User: Here are the sequences to start from.
Target, an HPr family phosphocarrier protein from Ruminococcus sp.: MVSKKVTLVNAQGFHMRPADDFVNAVKKFPCKVTMMHNGKSVNLMNKMFIIASAIKCGQEVEIICDGPEEEAALAELTGMIENGFGE
Starting antibody, heavy and light variable domains: VH: QVQLVQSGAEVKKPGSSVKVSCKASGGIFKYSIISWVRQAPGQGLEWMGGIVPHFGDANYAQKFQGRVTITADESTSTAYMELSSLRSEDTAVYYCARIETVEVGGRFYVSEELEIWGQGTTVTVSS VL: QSALTQPASVSASPGQSITISCTGTSSDLIYRSPVSWYQQHPGKAPKLLIFDDSKRPSGVSHRFSGSKSGNTASLTISGLQAEDEADYYCASYDDNDDDVFGTGTKVTVL
How does this design sit on the target?

Expert: The heavy chain covers a mostly nonpolar patch on the target. Its I33, V52, I99 and V110 lie among target M48, F49, I51 and A52, while Y31 and F108 rest on A54. Y109 touches K40, and E112 hydrogen-bonds to N43. The light chain takes the neighboring edge: P34 meets M45, Y93 and D99 meet N46, and D97 forms a salt bridge with K27. Residues are numbered sequentially along each chain, not by an antibody scheme. Each effect below rests on how a structure prediction model scores the interface, so structures and outcomes alike are computed, not measured. This design is the first reference.

User: Would light-chain D99Q leave the binder binding the target any differently from the reference?

Expert: No, essentially no differently, by prediction. D99, in CDR-L3, hydrogen-bonds to target N46, and Q99 has no steady contact. Light-chain Y93 picks up F49, while D97 now lies near D20, a like charge. The lost hydrogen bond probably contributes little by itself. The reference stays as it is.

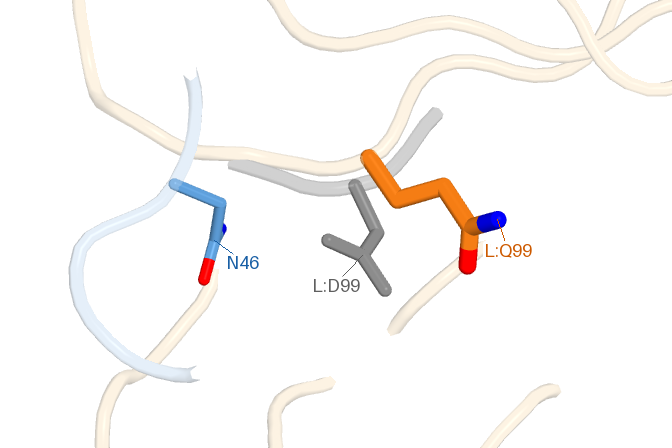
Light-chain D99Q near target N46, with the old side chain in gray, the new one in orange and the target in blue. Only one of the repeated predictions is pictured each time, with dashes for its possible hydrogen bonds; the text follows the consensus of the predictions, so the two can differ.

User: Suppose someone swapped in heavy-chain V104L. Would that be an upgrade for binding?

Expert: No, more of a wash in the model's prediction. V104, in CDR-H3, only grazes target N38. L104 hydrogen-bonds to N38 through its backbone, but light-chain D97 gives up its hydrogen bond to the backbone of K47. Valine and leucine are both nonpolar, so the mutation changes little chemically. The reference is unchanged.

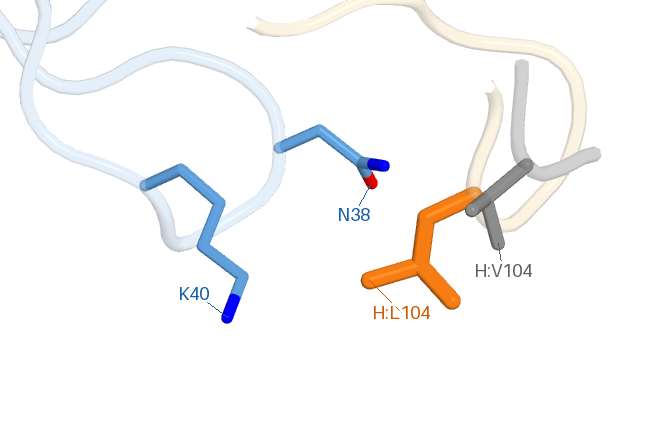
Heavy-chain V104L beside target N38 and K40.

User: Assuming the variant with heavy-chain N59D + light-chain Y93W + D99H were built, would it beat the reference at binding the target?

Expert: Most likely, yes, according to the prediction. In CDR-H2, D59 keeps N59's contacts with target K47 and M48 and adds a hydrogen bond to N46. In CDR-L3, W93 extends Y93's contact with N46 to M45 and F49, while H99 loses D99's hydrogen bond to N46. Tryptophan's larger aromatic surface may help, but this variant can't divide the credit among its three mutations. All three carry forward in the new reference.

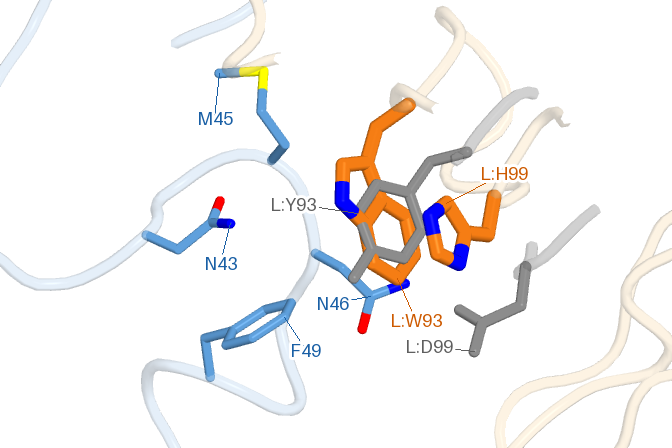
Light-chain Y93W and D99H near target N43, M45, N46 and F49.

User: Would heavy-chain T101W leave the binder binding the target any differently from the reference?

Expert: Yes, more weakly, by prediction. T101, in CDR-H3, just brushes target A52, and W101 finds no steady contact at all. Around it, heavy-chain Y31 and F108 both leave A54, and V110 leaves F49. New light-chain hydrogen bonds, from Y31 to the backbone of D66 and from R32 to the backbone of V26, evidently don't compensate. Tryptophan may simply be too bulky here. The reference stands.

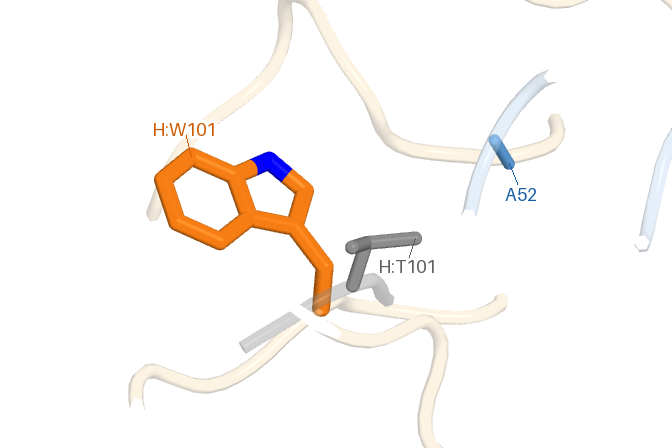
Heavy-chain T101W near target A52.

User: Suppose someone swapped in heavy-chain Y109S. Would that be an upgrade for binding?

Expert: Yes, a predicted upgrade. Y109, in CDR-H3, hydrogen-bonds to target N38 and lies against N38 and K40. S109 keeps the hydrogen bond and the K40 contact with a much smaller side chain. Heavy-chain E113 now forms a salt bridge with K40, and light-chain D53 forms one with K32, though light-chain P34 loses M45. The smaller residue may leave room for acids to pair with these lysines. Y109S joins the reference.

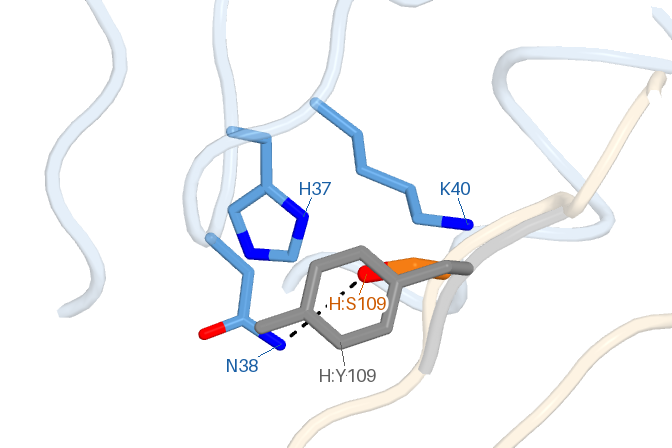
Heavy-chain Y109S near target H37, N38 and K40.

User: Assuming the heavy-chain F108Y + S109L + S111A variant were built, would it beat the reference at binding the target?

Expert: Probably not; it is predicted to fall short. Y108 keeps A54 and adds target S53, and L109 still touches N38 and K40. But S109's hydrogen bond to N38 and S111's to K40 both vanish, as do the salt bridges from heavy-chain E113 to K40 and light-chain D53 to K32. Leucine and alanine side chains can't replace serine's hydrogen bonds, which may matter, though the three mutations aren't separated. The reference remains.

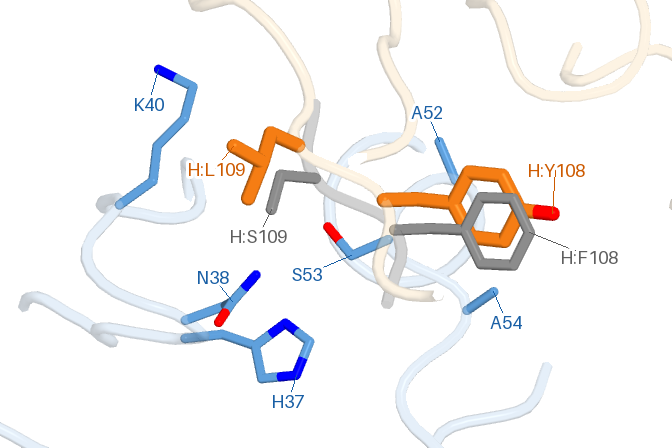
Heavy-chain F108Y and S109L near target H37, N38, K40, A52, S53 and A54.

User: Would heavy-chain I33F leave the binder binding the target any differently from the reference?

Expert: Yes, far more weakly, by prediction. I33, in CDR-H1, sits against target M48, F49 and A52. F33 keeps the first two but loses A52, and heavy-chain E112 comes away from F49. Those losses look modest beside so large a predicted drop, so the contacts explain it only partly; phenylalanine's extra bulk may fit poorly. I33 stays in the reference.

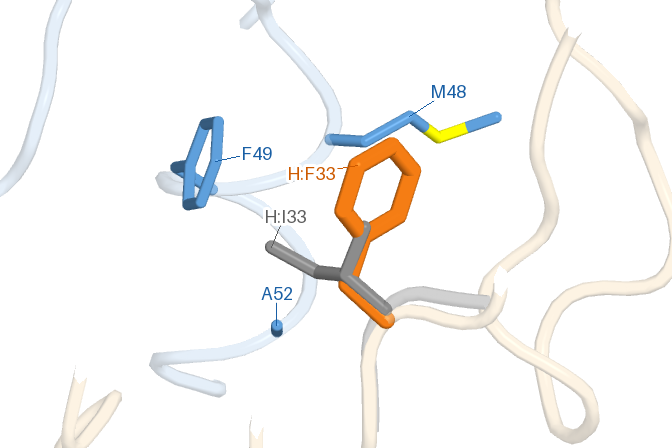
Heavy-chain I33F near target M48, F49 and A52.

User: Suppose someone swapped in light-chain D52L + D53W + D97E. Would that be an upgrade for binding?

Expert: No, more of a wash, by prediction. In CDR-L2, L52 grazes target S41 just as D52 does, while W53 trades D53's salt bridge with K32 for simple contact. In CDR-L3, E97 keeps the salt bridge with K27 and gains another with K47, yet remains close to the like-charged D20. The longer acid's gains may offset the charge lost in CDR-L2. None of the three is carried forward.

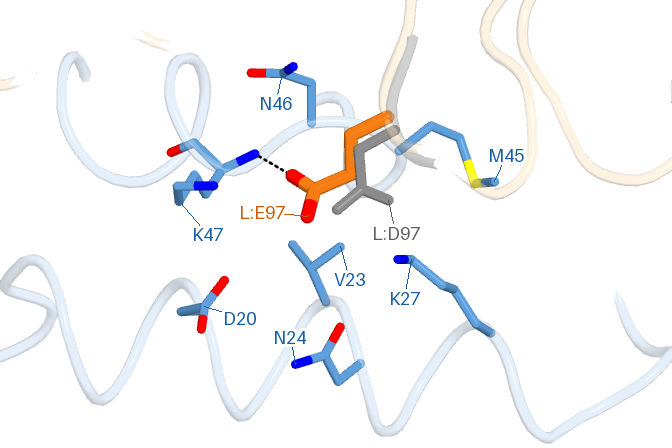
Light-chain D97E near target D20, V23, N24, K27, M45, N46 and K47.

User: Assuming the light-chain W93L variant were built, would it beat the reference at binding the target?

Expert: Probably not; the prediction has it falling short. W93 spans target M45, N46 and F49, whereas L93 holds only M45. Three heavy-chain links also go: D59's hydrogen bond to N46, S109's to N38 and E113's salt bridge with K40. D59 does gain a salt bridge with K47. Leucine is smaller and lacks an aromatic ring, which plausibly explains the narrower contact. W93 stays.

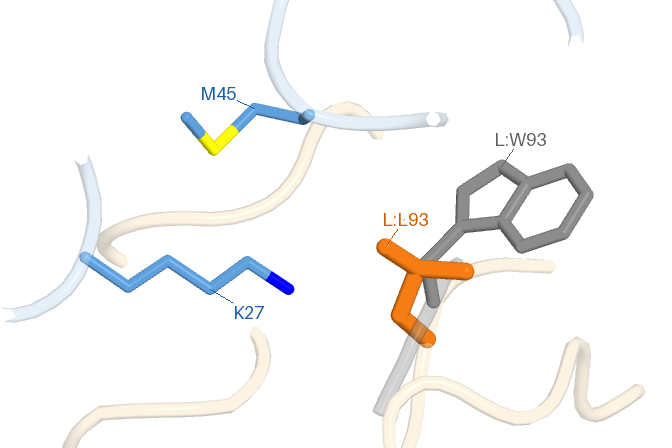
Light-chain W93L near target K27 and M45, with the old binder laid onto the new pose.

User: Would heavy-chain S111G + light-chain R32E + K55T leave the binder binding the target any differently from the reference?

Expert: Yes, more weakly, by prediction. S111 loses its hydrogen bond to target K40 when it becomes glycine, which has no side chain to supply one. In CDR-L1, R32 lies on P30 and C31, but E32 only grazes M45. Position 55 has no steady contact either way. The E113–K40 salt bridge disappears too. The mutations came together, so the blame can't be divided. The reference holds.

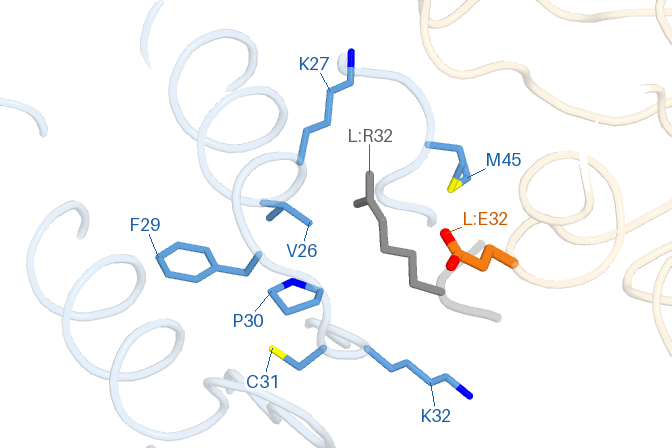
Light-chain R32E near target V26, K27, F29, P30, C31, K32 and M45.

User: Suppose someone swapped in light-chain W93Y. Would that be an upgrade for binding?

Expert: No, a predicted downgrade. Y93 touches the same target residues as W93: M45, N46 and F49. Light-chain P34 even regains M45, and light-chain K68 no longer crowds the like-charged K32. The listed contacts therefore don't explain the result; tyrosine's smaller aromatic surface is a possible reason. W93 remains in the reference.

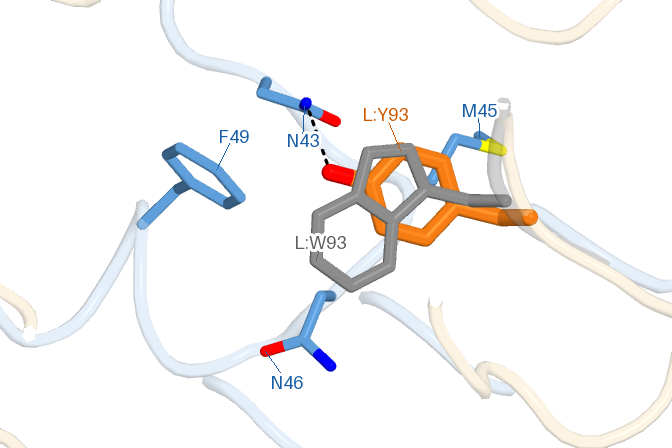
Light-chain W93Y near target N43, M45, N46 and F49.

User: Assuming the heavy-chain F55V + V104D + light-chain R32W variant were built, would it beat the reference at binding the target?

Expert: Probably not; it is predicted to fall short. In CDR-H2, V55 keeps F55's contact with target I51 and adds M16. D104 loses V104's faint touch on N38. In CDR-L1, W32 keeps C31 and gains K32 but gives up P30. The light-chain D53 salt bridge with K32 is also lost, which may hurt, but the contacts don't single out a cause. The reference is unchanged.

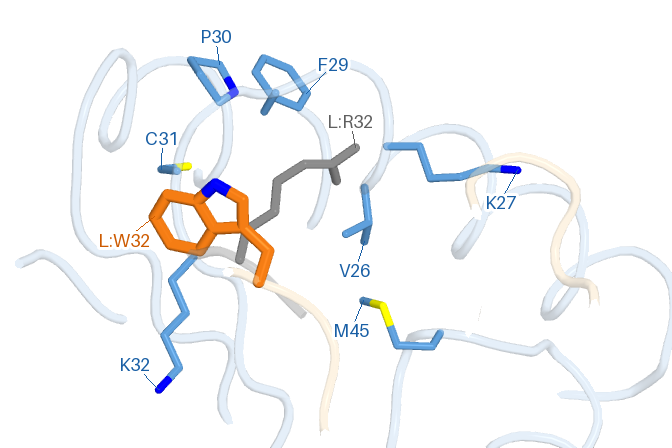
Light-chain R32W near target V26, K27, F29, P30, C31, K32 and M45.

User: Would light-chain R32K + S33G + W93Y leave the binder binding the target any differently from the reference?

Expert: Yes, more weakly, by prediction. K32 replaces R32's contact with target P30 and C31 by hydrogen bonds to the backbones of K27 and F29. G33 only grazes M45, where S33 makes fuller contact, and the D53 salt bridge with K32 is gone. Because W93Y alone is also predicted to weaken binding, it may account for part of this, leaving the CDR-L1 mutations unresolved. The reference stays put.

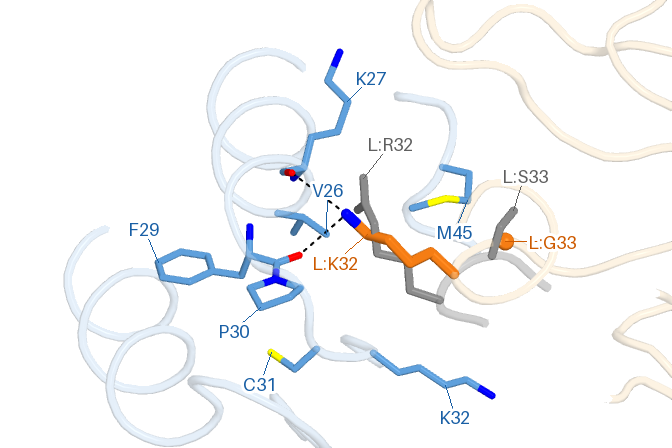
Light-chain R32K and S33G near target V26, K27, F29, P30, C31, K32 and M45.

User: Suppose someone swapped in heavy-chain Y31L + V52I + light-chain Y31R. Would that be an upgrade for binding?

Expert: No, a downgrade, by prediction. Heavy-chain L31 loses Y31's contact with target A54 and merely grazes A52. I52 keeps M48 and A52 and adds I51. Light-chain R31 has no steady contact, where Y31 lightly touches several residues, including P30 and D66. Losing two aromatic side chains may outweigh the extra isoleucine contact, though the variant can't isolate either loss. The reference remains.

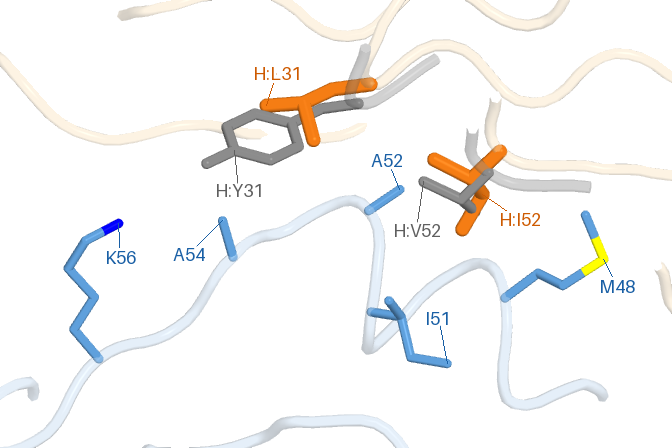
Heavy-chain Y31L and V52I near target M48, I51, A52, A54 and K56.

User: Assuming the heavy-chain I51V variant were built, would it beat the reference at binding the target?

Expert: Probably not; they'd be even, by prediction. I51, in CDR-H2, only grazes target M48, and V51 does the same. Both side chains are nonpolar and similar in size, which fits the lack of change. I51 stays in the reference.

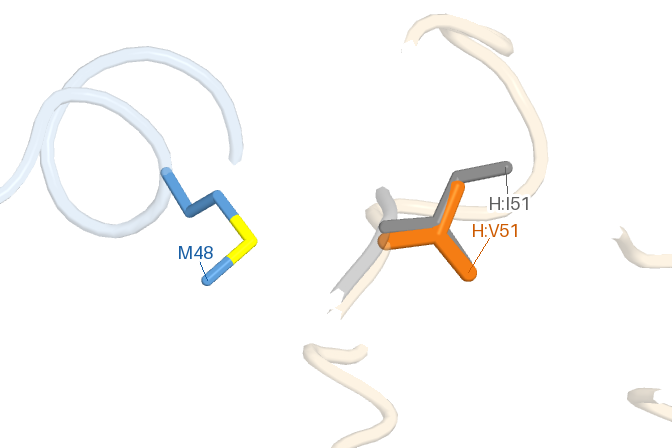
Heavy-chain I51V near target M48.

User: Would heavy-chain E112V leave the binder binding the target any differently from the reference?

Expert: Yes, more weakly, by prediction. E112, in CDR-H3, lies against target F49. V112 only grazes F49 and N43, and neighboring E113 loses its salt bridge with K40. Valine is shorter as well as uncharged, so reduced reach is one plausible reason. E112 is kept.

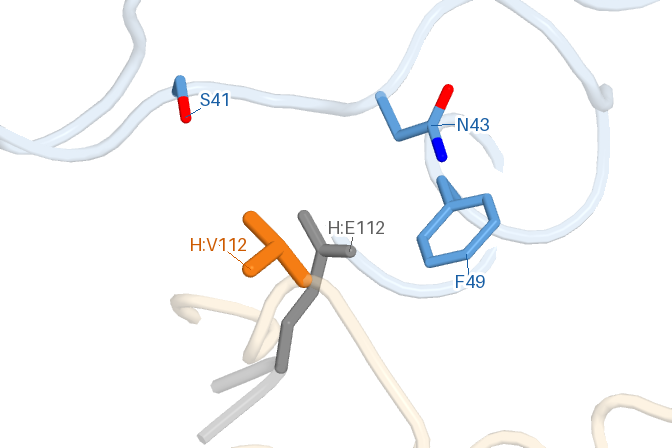
Heavy-chain E112V near target S41, N43 and F49.

User: Suppose someone swapped in heavy-chain S109G. Would that be an upgrade for binding?

Expert: No, more of a wash, by prediction. G109 gives up S109's hydrogen bond to target N38 and only grazes K40. Since the predicted outcome barely moves, that hydrogen bond is probably worth little alone, and the small size of both residues may matter more. S109 remains in the reference.

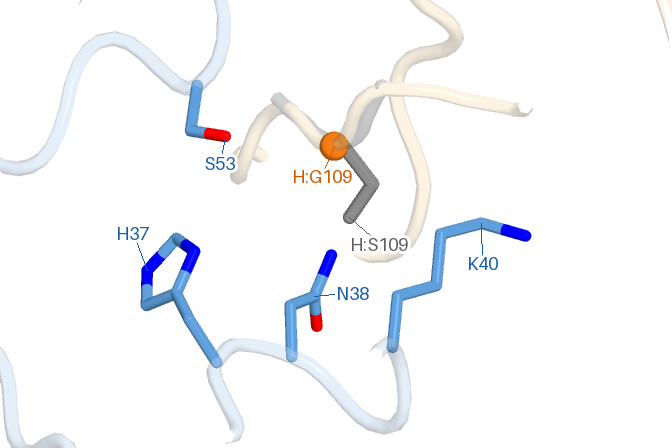
Heavy-chain S109G near target H37, N38, K40 and S53.

User: Assuming the heavy-chain I33A + G50V + V52A variant were built, would it beat the reference at binding the target?

Expert: Probably not; it is predicted to fall far short. A33 keeps target F49 but loses M48 and A52. A52 in the heavy chain keeps M48 but loses the target's own A52. V50 gains M48 and F49, yet heavy-chain V110 and E112 both leave F49. Alanine's small side chain likely leaves nonpolar surface uncovered, though the added bulk at position 50 could also contribute. The reference is unchanged.

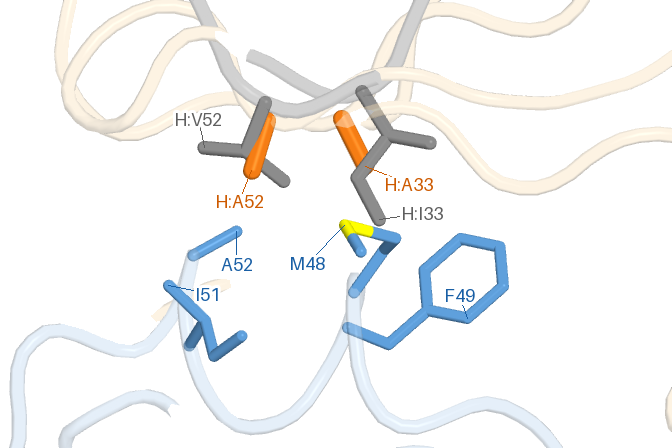
Heavy-chain I33A and V52A near target M48, F49, I51 and A52.

User: Which design is the overall best, then?

Expert: The reference carrying heavy-chain N59D + Y109S and light-chain Y93W + D99H. It is predicted to bind better than the starting design, with a confidently modelled interface.
Final antibody, heavy and light variable domains: VH: QVQLVQSGAEVKKPGSSVKVSCKASGGIFKYSIISWVRQAPGQGLEWMGGIVPHFGDADYAQKFQGRVTITADESTSTAYMELSSLRSEDTAVYYCARIETVEVGGRFSVSEELEIWGQGTTVTVSS VL: QSALTQPASVSASPGQSITISCTGTSSDLIYRSPVSWYQQHPGKAPKLLIFDDSKRPSGVSHRFSGSKSGNTASLTISGLQAEDEADYYCASWDDNDDHVFGTGTKVTVL

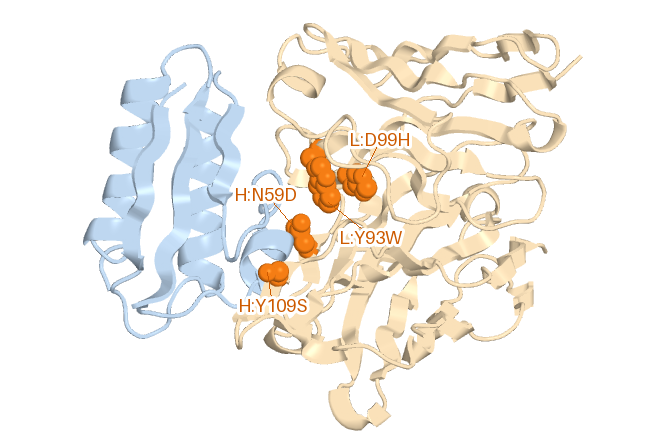
The whole final complex, with the target in pale blue, the binder in pale orange and the side chains that differ from the start as orange spheres.

User: What does this target want from a binder?

Expert: The predictions favor a nonpolar heavy-chain core over target M48, F49 and A52. Isoleucine suits heavy-chain position 33: phenylalanine is predicted far worse, and alanine shares in another large drop. V52 belongs to the same core, but its replacements were only tried in groups.

On the light chain, position 93 favors tryptophan across M45, N46 and F49; leucine and tyrosine each do worse alone. At heavy-chain position 109, small residues are favored: serine improves on tyrosine, and glycine matches serine. E112 is preferred over valine against F49.

The target's lysines invite acids. Light-chain D97 or E97 can pair with K27, and heavy-chain E113 with K40. Several weaker variants lose the K40 bridge, though others keep it. The D53 bridge to K32 looks less essential, since one variant without it breaks even.

Avoid tryptophan at heavy-chain position 101, and be wary of replacing light-chain R32 or heavy-chain S111, although the evidence there comes only from combined mutations. D59's own share is likewise unresolved. Positions that only graze the target, such as heavy-chain 51, offer little to gain from conservative swaps.